The target is a Tat pathway signal sequence domain protein from Cohaesibacter, possibly just one domain of it, and the binder is a 75-residue minibinder.

Target sequence: MRTLIFSTVVSCLTLIQPALAQQGGSLDLELNNSVQHDGVCRLSFMVRNGLTVPVKDVGLEVVLLNKDGLAQDFMMLRTGELIKGKRRVRQFDLPDVSCGDIGEILINDVADCQGEGLSPANCLAVLSASSRTSIKLGL

Starting binder: MELEITENIYEIKNGDKVYYTIEIIVKEKGNPDREDILIFPVAEDKEEAEKKAEEYAKFAEKYFKKYYEERKKKQ

Computed backbone of the complex, before any changes:
């Protein structure tokens, strides 16, 4: 005479919605080296995409400040493609520039930031700058 | 040796002044992963920047042709 009672345990399915999570990543820019070759100053930047999306390009408006902190030259530096999580070295040659005359490279603005969901404003907000050289890299 | 040369001119606005910079990208044909970039800060005049871009491309071609040939001889 009757009955097996099965107790059904209802597992609560928690839906994790990462869509409201803030991005905790950064775009990291490090002035890694400076080398004078003849009348050309070669700057090497280590660039890392710490964001969750690929970056097709970042255009940086920079200004060279001399050792007295005075603005000298304005120029555009572009990073090229930055694969998620990877570090990449980008080199820029500055003809008629002495590396020894540069006190600081100031990132004056992010002029362009190409990638899904990226804009100059949100790329600037997550940009990190540092230097391993005697030349400062400033925001 | 054959080089591929790209000339880009960028406008930078600083208050009421406008500056132009010239980017010369040099690639060795047949070596798609190698790229060198010259940056020239050019003051204030777009027409001058356009004229100078041609001069700077010629400089870059001579400079990097010699540079790449020297590197190949050392391999």
């Amino acid at each position: 005479m009757r009955t097996l009672i099965f107790s059904t345990v209802v597992s609560c399915l928690t839906l994790i919605q990462p869509a409201l999570a803030q991005q905790g990543g950064s775009l990291d820019l490090e002035l890694n080296n400076s080398v004078q070759h003849d009348g050309v100053c070669r700057l090497s930047f280590m660039v890392r995409n710490g964001l969750t999306v690929p970056v097709k390009d970042v255009g940086l408006e920079v200004v060279l400040l001399n050792k007295d902190g005075l603005a000298q030259d304005f120029m555009m530096l572009r990073t090229g493609e930055l694969i998620k999580g990877k570090r990449r070295v980008r080199q820029f040659d500055l003809p008629d520039v002495s590396c020894g005359d540069i006190g600081e490279i100031l990132i004056n603005d992010v002029a362009d930031c190409q990638g899904e969901g990226l804009s100059p404003a949100n790329c600037l907000a997550v940009l990190s700058a540092s230097s391993r050289t005697s030349i400062k890299l400033g925001l | 040796m054959e080089l591929e040369i790209t000339e880009n001119i960028y406008e930078i606005k600083n208050g009421d002044k406008v500056y132009y910079t010239i980017e010369i990208i040099v690639k060795e044909k047949g070596n798609p992963d190698r790229e060198d970039i010259l940056i020239f800060p050019v003051a204030e005049d777009k027409e001058e920047a356009e004229k100078k871009a041609e001069e700077y491309a010629k400089f870059a071609e001579k400079y990097f042709k010699k540079y790449y040939e020297e590197r190949k001889k050392k391999q």

The site lies mostly on the target's β-strands, around His37 to Arg42, Asp73 to Arg78 and Arg90 to Pro95. The binder meets it with three strands and a helix. Every structure and effect described here comes from a computer prediction, and none is measured. Each candidate carries one mutation and is compared with the parent, the best design up to that point.

What happens when Tyr63, in the binder's helix, is mutated to leucine? Tyr63Leu is predicted to weaken binding greatly. The tyrosine hydrogen-bonds to the target's His37 and rests against Val40, whereas leucine makes no lasting contact. Although still hydrophobic, it is probably too short to stand in for the aromatic ring.

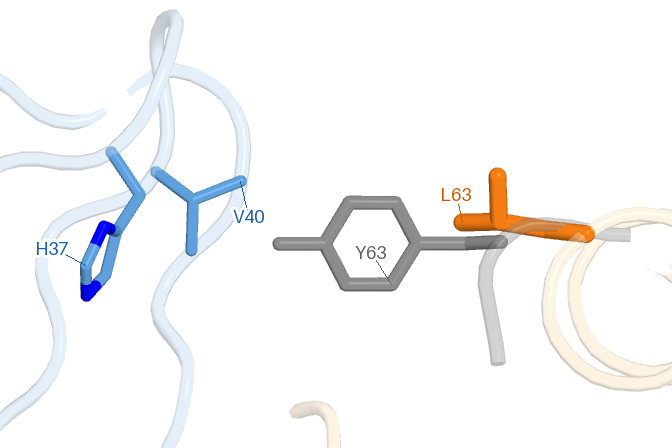
Tyr63Leu beside His37 and Val40, with the old side chain gray, the new one orange and target residues blue. Dashes in these pictures mark polar contacts in a single prediction; the text counts only contacts that most of the models share.

How does Glu35Ala fare in the binder's third strand? The modelled interaction gets much weaker. Glu35 forms a salt bridge with the target's Arg90, and alanine, small and uncharged, offers nothing in its place. The lost charge pairing is the likely cause.

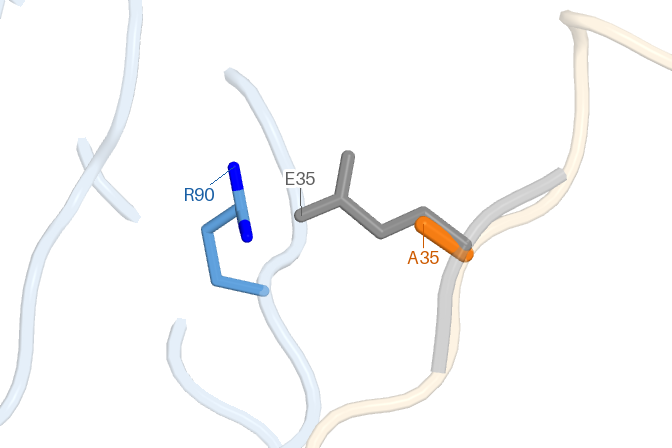
Glu35Ala with the target's Arg90.

What does Leu38Phe do, farther along that strand? It leaves predicted binding about the same. Leucine lies against the target's Pro95, while phenylalanine lies against Asp93 instead, so one contact may simply substitute for another.

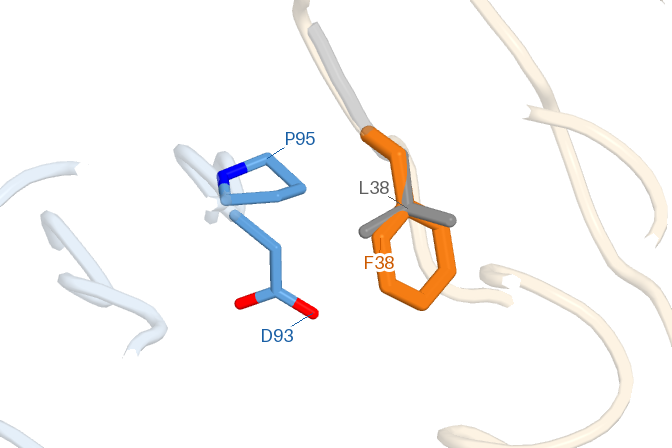
Leu38Phe with the target's Asp93 and Pro95.

And what of Asp36Leu, also in the third strand? This candidate is predicted to bind more tightly, and it becomes the parent. Asp36 forms a salt bridge with the target's Arg42 but also sits near the target's Asp93, another negative charge. Leucine only grazes those residues, and the binder's Pro41 loses its contact with Met75. With no new packing to credit, a plausible reading is that relieving the repulsion is worth more than the salt bridge.

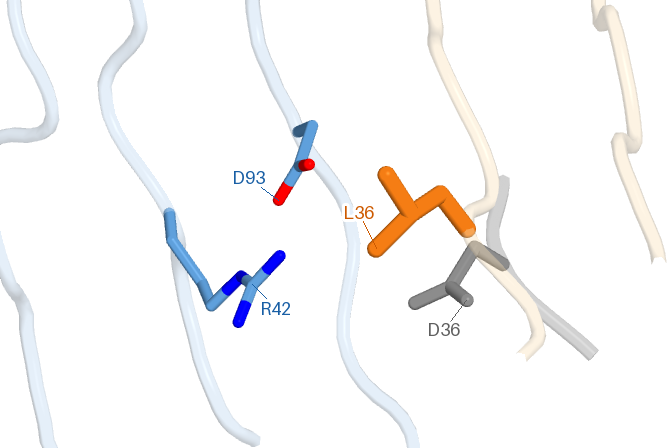
Asp36Leu with the target's Arg42 and Asp93.

What follows from Ile12Ala in the binder's first strand? The mutation is predicted to be harmless. Isoleucine touches the target's Glu61, Phe74, Met75 and Met76, and alanine keeps only Glu61. The contacts do not explain why so much packing can go without cost, and the parent keeps Ile12.

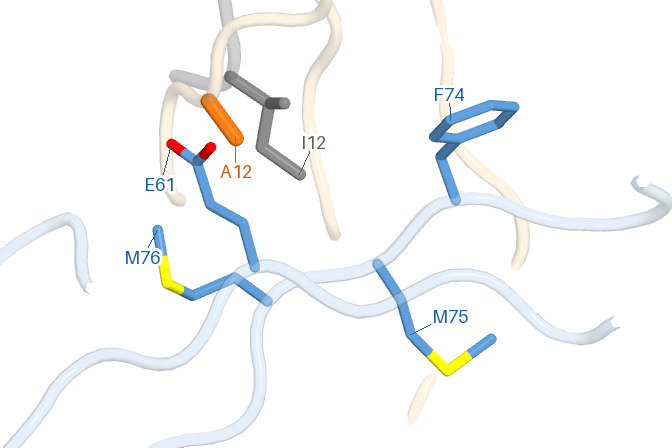
Ile12Ala with the target's Glu61, Phe74, Met75 and Met76.

How does the design respond to Ile39Val in the third strand? The modelled interaction holds steady. Valine, like isoleucine, nestles among the target's Met75, Leu77, Phe92 and Leu94 and keeps the backbone hydrogen bond to Asp93, while the binder's Pro41 regains Met75. Both side chains are hydrophobic and β-branched, which presumably suits a strand facing this oily patch.

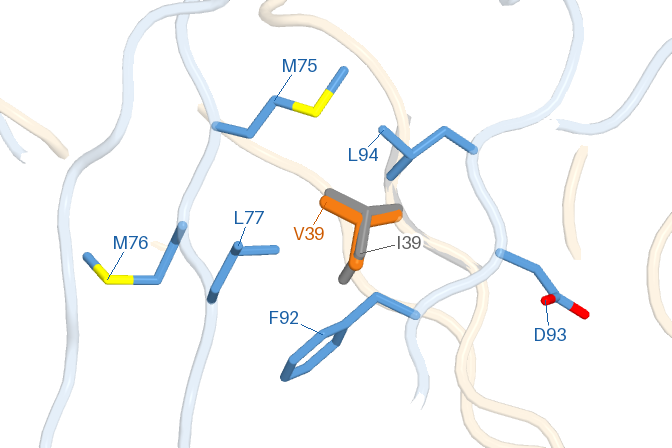
Ile39Val with the target's Met75, Met76, Leu77, Phe92, Asp93 and Leu94.

What is the effect of Asn14Tyr in the first strand? Predicted binding hardly moves. Both asparagine and tyrosine lean on the target's Phe74, and the larger ring finds no additional partner.

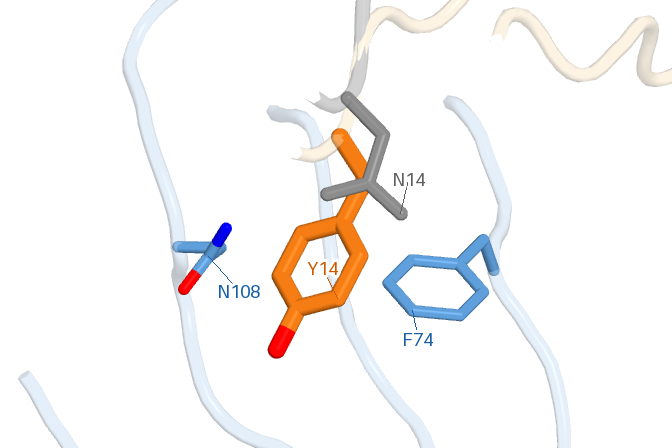
Asn14Tyr with the target's Phe74 and Asn108.

Back in the helix, what does Tyr63Phe bring? The candidate is predicted to bind about as tightly as the parent. In this parent Tyr63 touches the target's Val40 without the earlier hydrogen bond, and phenylalanine touches both Val40 and His37. Set beside Tyr63Leu, this suggests that the ring matters and the hydroxyl is dispensable.

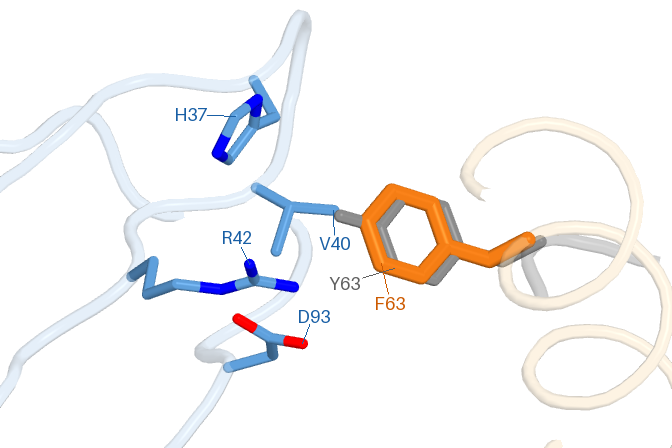
Tyr63Phe with the target's His37, Val40, Arg42 and Asp93.

What comes of the same exchange in the first strand, Tyr10Phe? It is predicted to be neutral. Either ring lies against the target's Met76 and Arg78, whose long side chains make good surfaces for an aromatic group. The hydroxyl seems to add little.

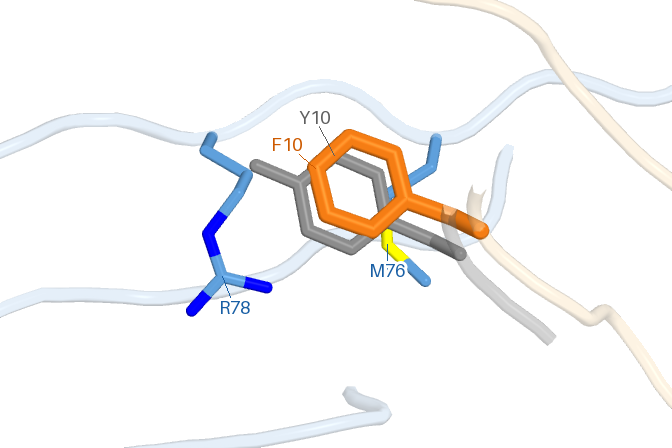
Tyr10Phe with the target's Met76 and Arg78.

How about Ile12Val in that strand? The modelled interaction is essentially unchanged. Valine retains the target's Glu61, Met75 and Met76 but lets go of Phe74. With alanine also tolerated, the size of this side chain appears to matter little in the range tried.

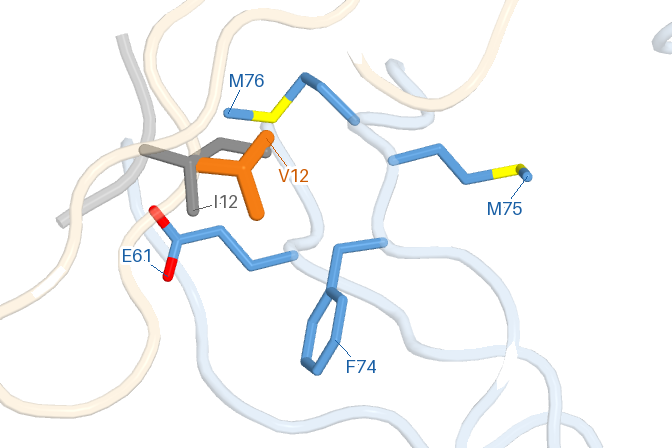
Ile12Val with the target's Glu61, Phe74, Met75 and Met76.

What does Leu38Lys do in the third strand? It is predicted to be very harmful. The parent's leucine rests on the target's Pro95, but the lysine candidate cannot be placed on the target with confidence, so its contacts are unknown. Since phenylalanine is tolerated, the position may need a hydrophobic side chain, or at least one without a positive charge.

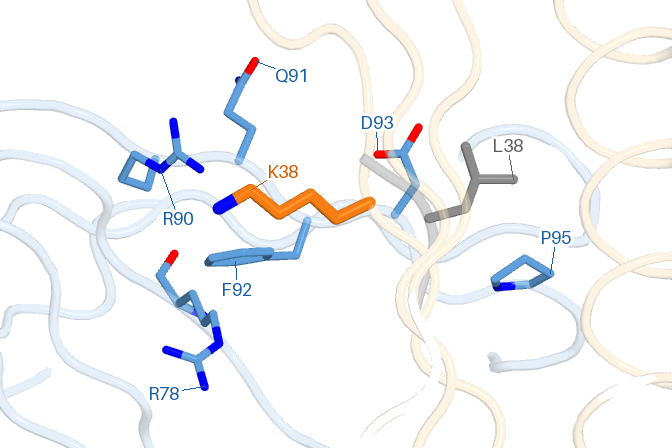
Leu38Lys, laid onto the earlier design's pose, with the target's Arg78, Arg90, Gln91, Phe92, Asp93 and Pro95.

Where does Asn14Asp, in the first strand, leave the design? Predicted binding stays level with the parent's. Aspartate only brushes the target's Phe74, which asparagine contacts more fully. Elsewhere the binder's Val42 loses Phe74, and its Pro41 gains Asp73 and Met75. With asparagine, tyrosine and aspartate all performing alike, position 14 seems to contribute little.

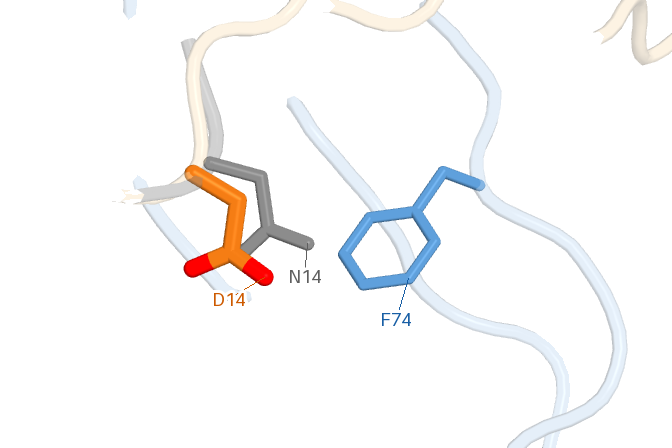
Asn14Asp with the target's Phe74.

What happens with Arg71His, near the end of the binder's helix? The mutation is predicted to be harmless. Neither side chain keeps a regular contact with the target, so there is probably little to gain or lose.

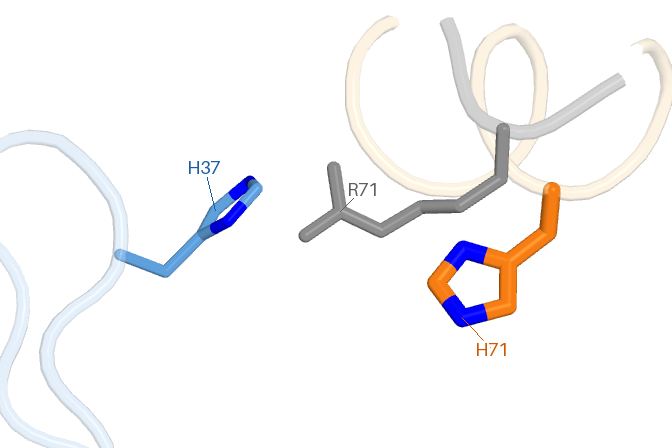
Arg71His with the target's His37.

How does Thr21Trp fare in the binder's second strand? This candidate is predicted to bind far more weakly. Threonine touches the target's Met75 and Met76 and hydrogen-bonds to the Met76 backbone. Tryptophan keeps that bond and the Met76 contact, trading Met75 for Arg78. However, the binder's Tyr10 loses Met76 and Arg78 and its Ile12 loses Glu61, although its Phe59 gains Val40. The bulky ring seems to crowd its neighbors off the target.

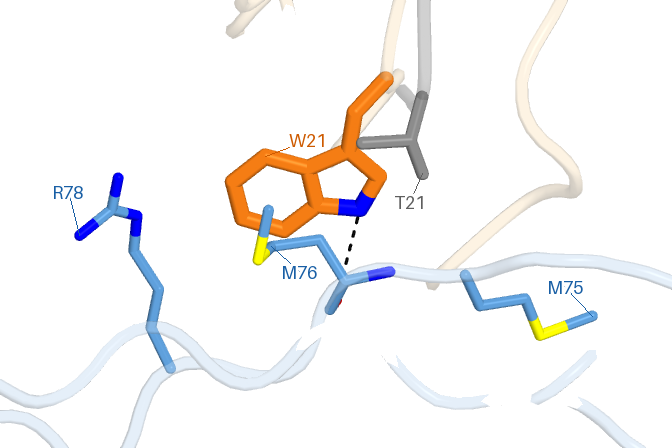
Thr21Trp with the target's Met75, Met76 and Arg78.

What does Leu38Phe do now that the parent carries Leu36? Once again, the modelled interaction is about the same. This time phenylalanine keeps leucine's contact with the target's Pro95 and adds Asp93. An extra contact need not bring a predicted gain.

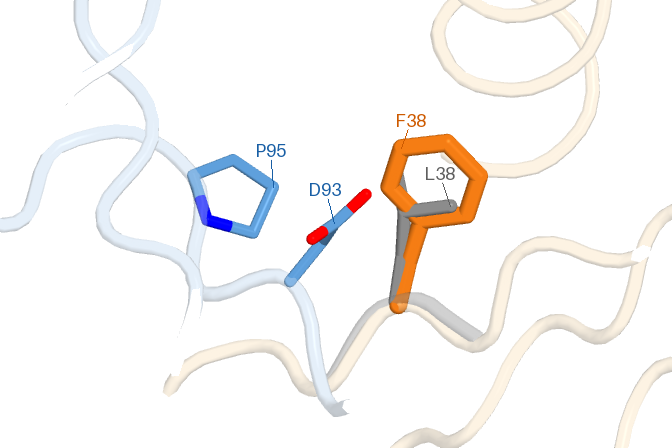
Leu38Phe in the Leu36 parent, with the target's Asp93 and Pro95.

What results from Val42Asp, in the binder's loop after the third strand? It is predicted to strengthen binding, and this candidate becomes the parent. Valine touches the target's Phe74, whereas aspartate has no persistent partner, and the neighboring binder residue Pro41 gains Asp73 and Met75. The loop may settle better, but Pro41 gains the same contacts in Asn14Asp without benefit, so they do not fully explain the result.

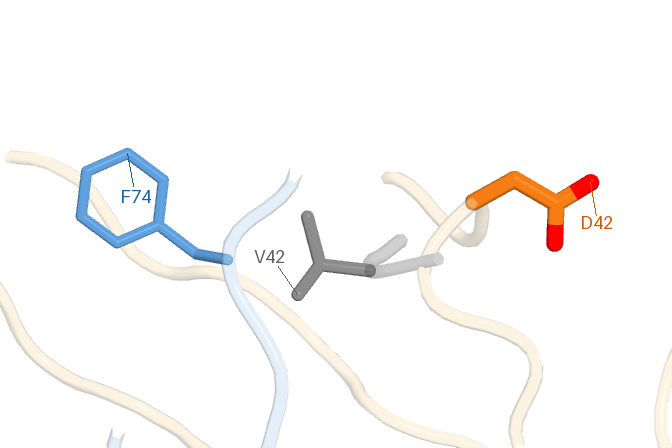
Val42Asp with the target's Phe74.

That candidate is the best design overall. It carries only Asp36Leu and Val42Asp, and it is predicted to bind far more tightly than the starting binder, with a confidently modelled interface.

Final binder: MELEITENIYEIKNGDKVYYTIEIIVKEKGNPDRELILIFPDAEDKEEAEKKAEEYAKFAEKYFKKYYEERKKKQ

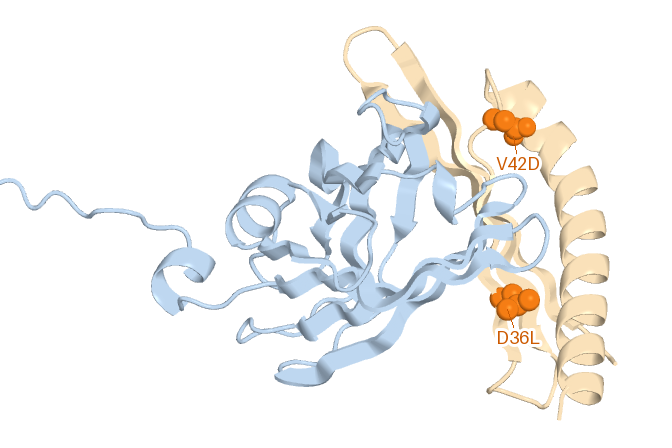
The final complex, with the target pale blue, the binder pale orange and the side chains that differ from the start as orange spheres.

For this target, the predictions favor a binder strand that pairs with the backbone of Asp93, here through Ile37 and Ile39. Position 39 suits isoleucine or valine, facing the target's Met75, Leu77, Phe92 and Leu94, and position 38 suits leucine or phenylalanine near the target's Pro95. The binder's Phe40 and Phe59 also cover Pro95, though neither is tested.

On one flank, the predictions favor an aromatic ring at binder position 63 against the target's Val40. On the other, tyrosine or phenylalanine serves at position 10 against the target's Met76 and Arg78, with a compact threonine at 21. Glu35 is worth keeping, although its salt bridge with the target's Arg90 is not among the final design's contacts. Binder positions 12, 14 and 71 tolerate the substitutions tried.

Leucine is favored over aspartate at binder position 36, near the target's Asp93, and aspartate over valine at loop position 42, even though each gives up a direct contact. The changes the predictions warn against are leucine at 63, alanine at 35, lysine at 38 and tryptophan at 21.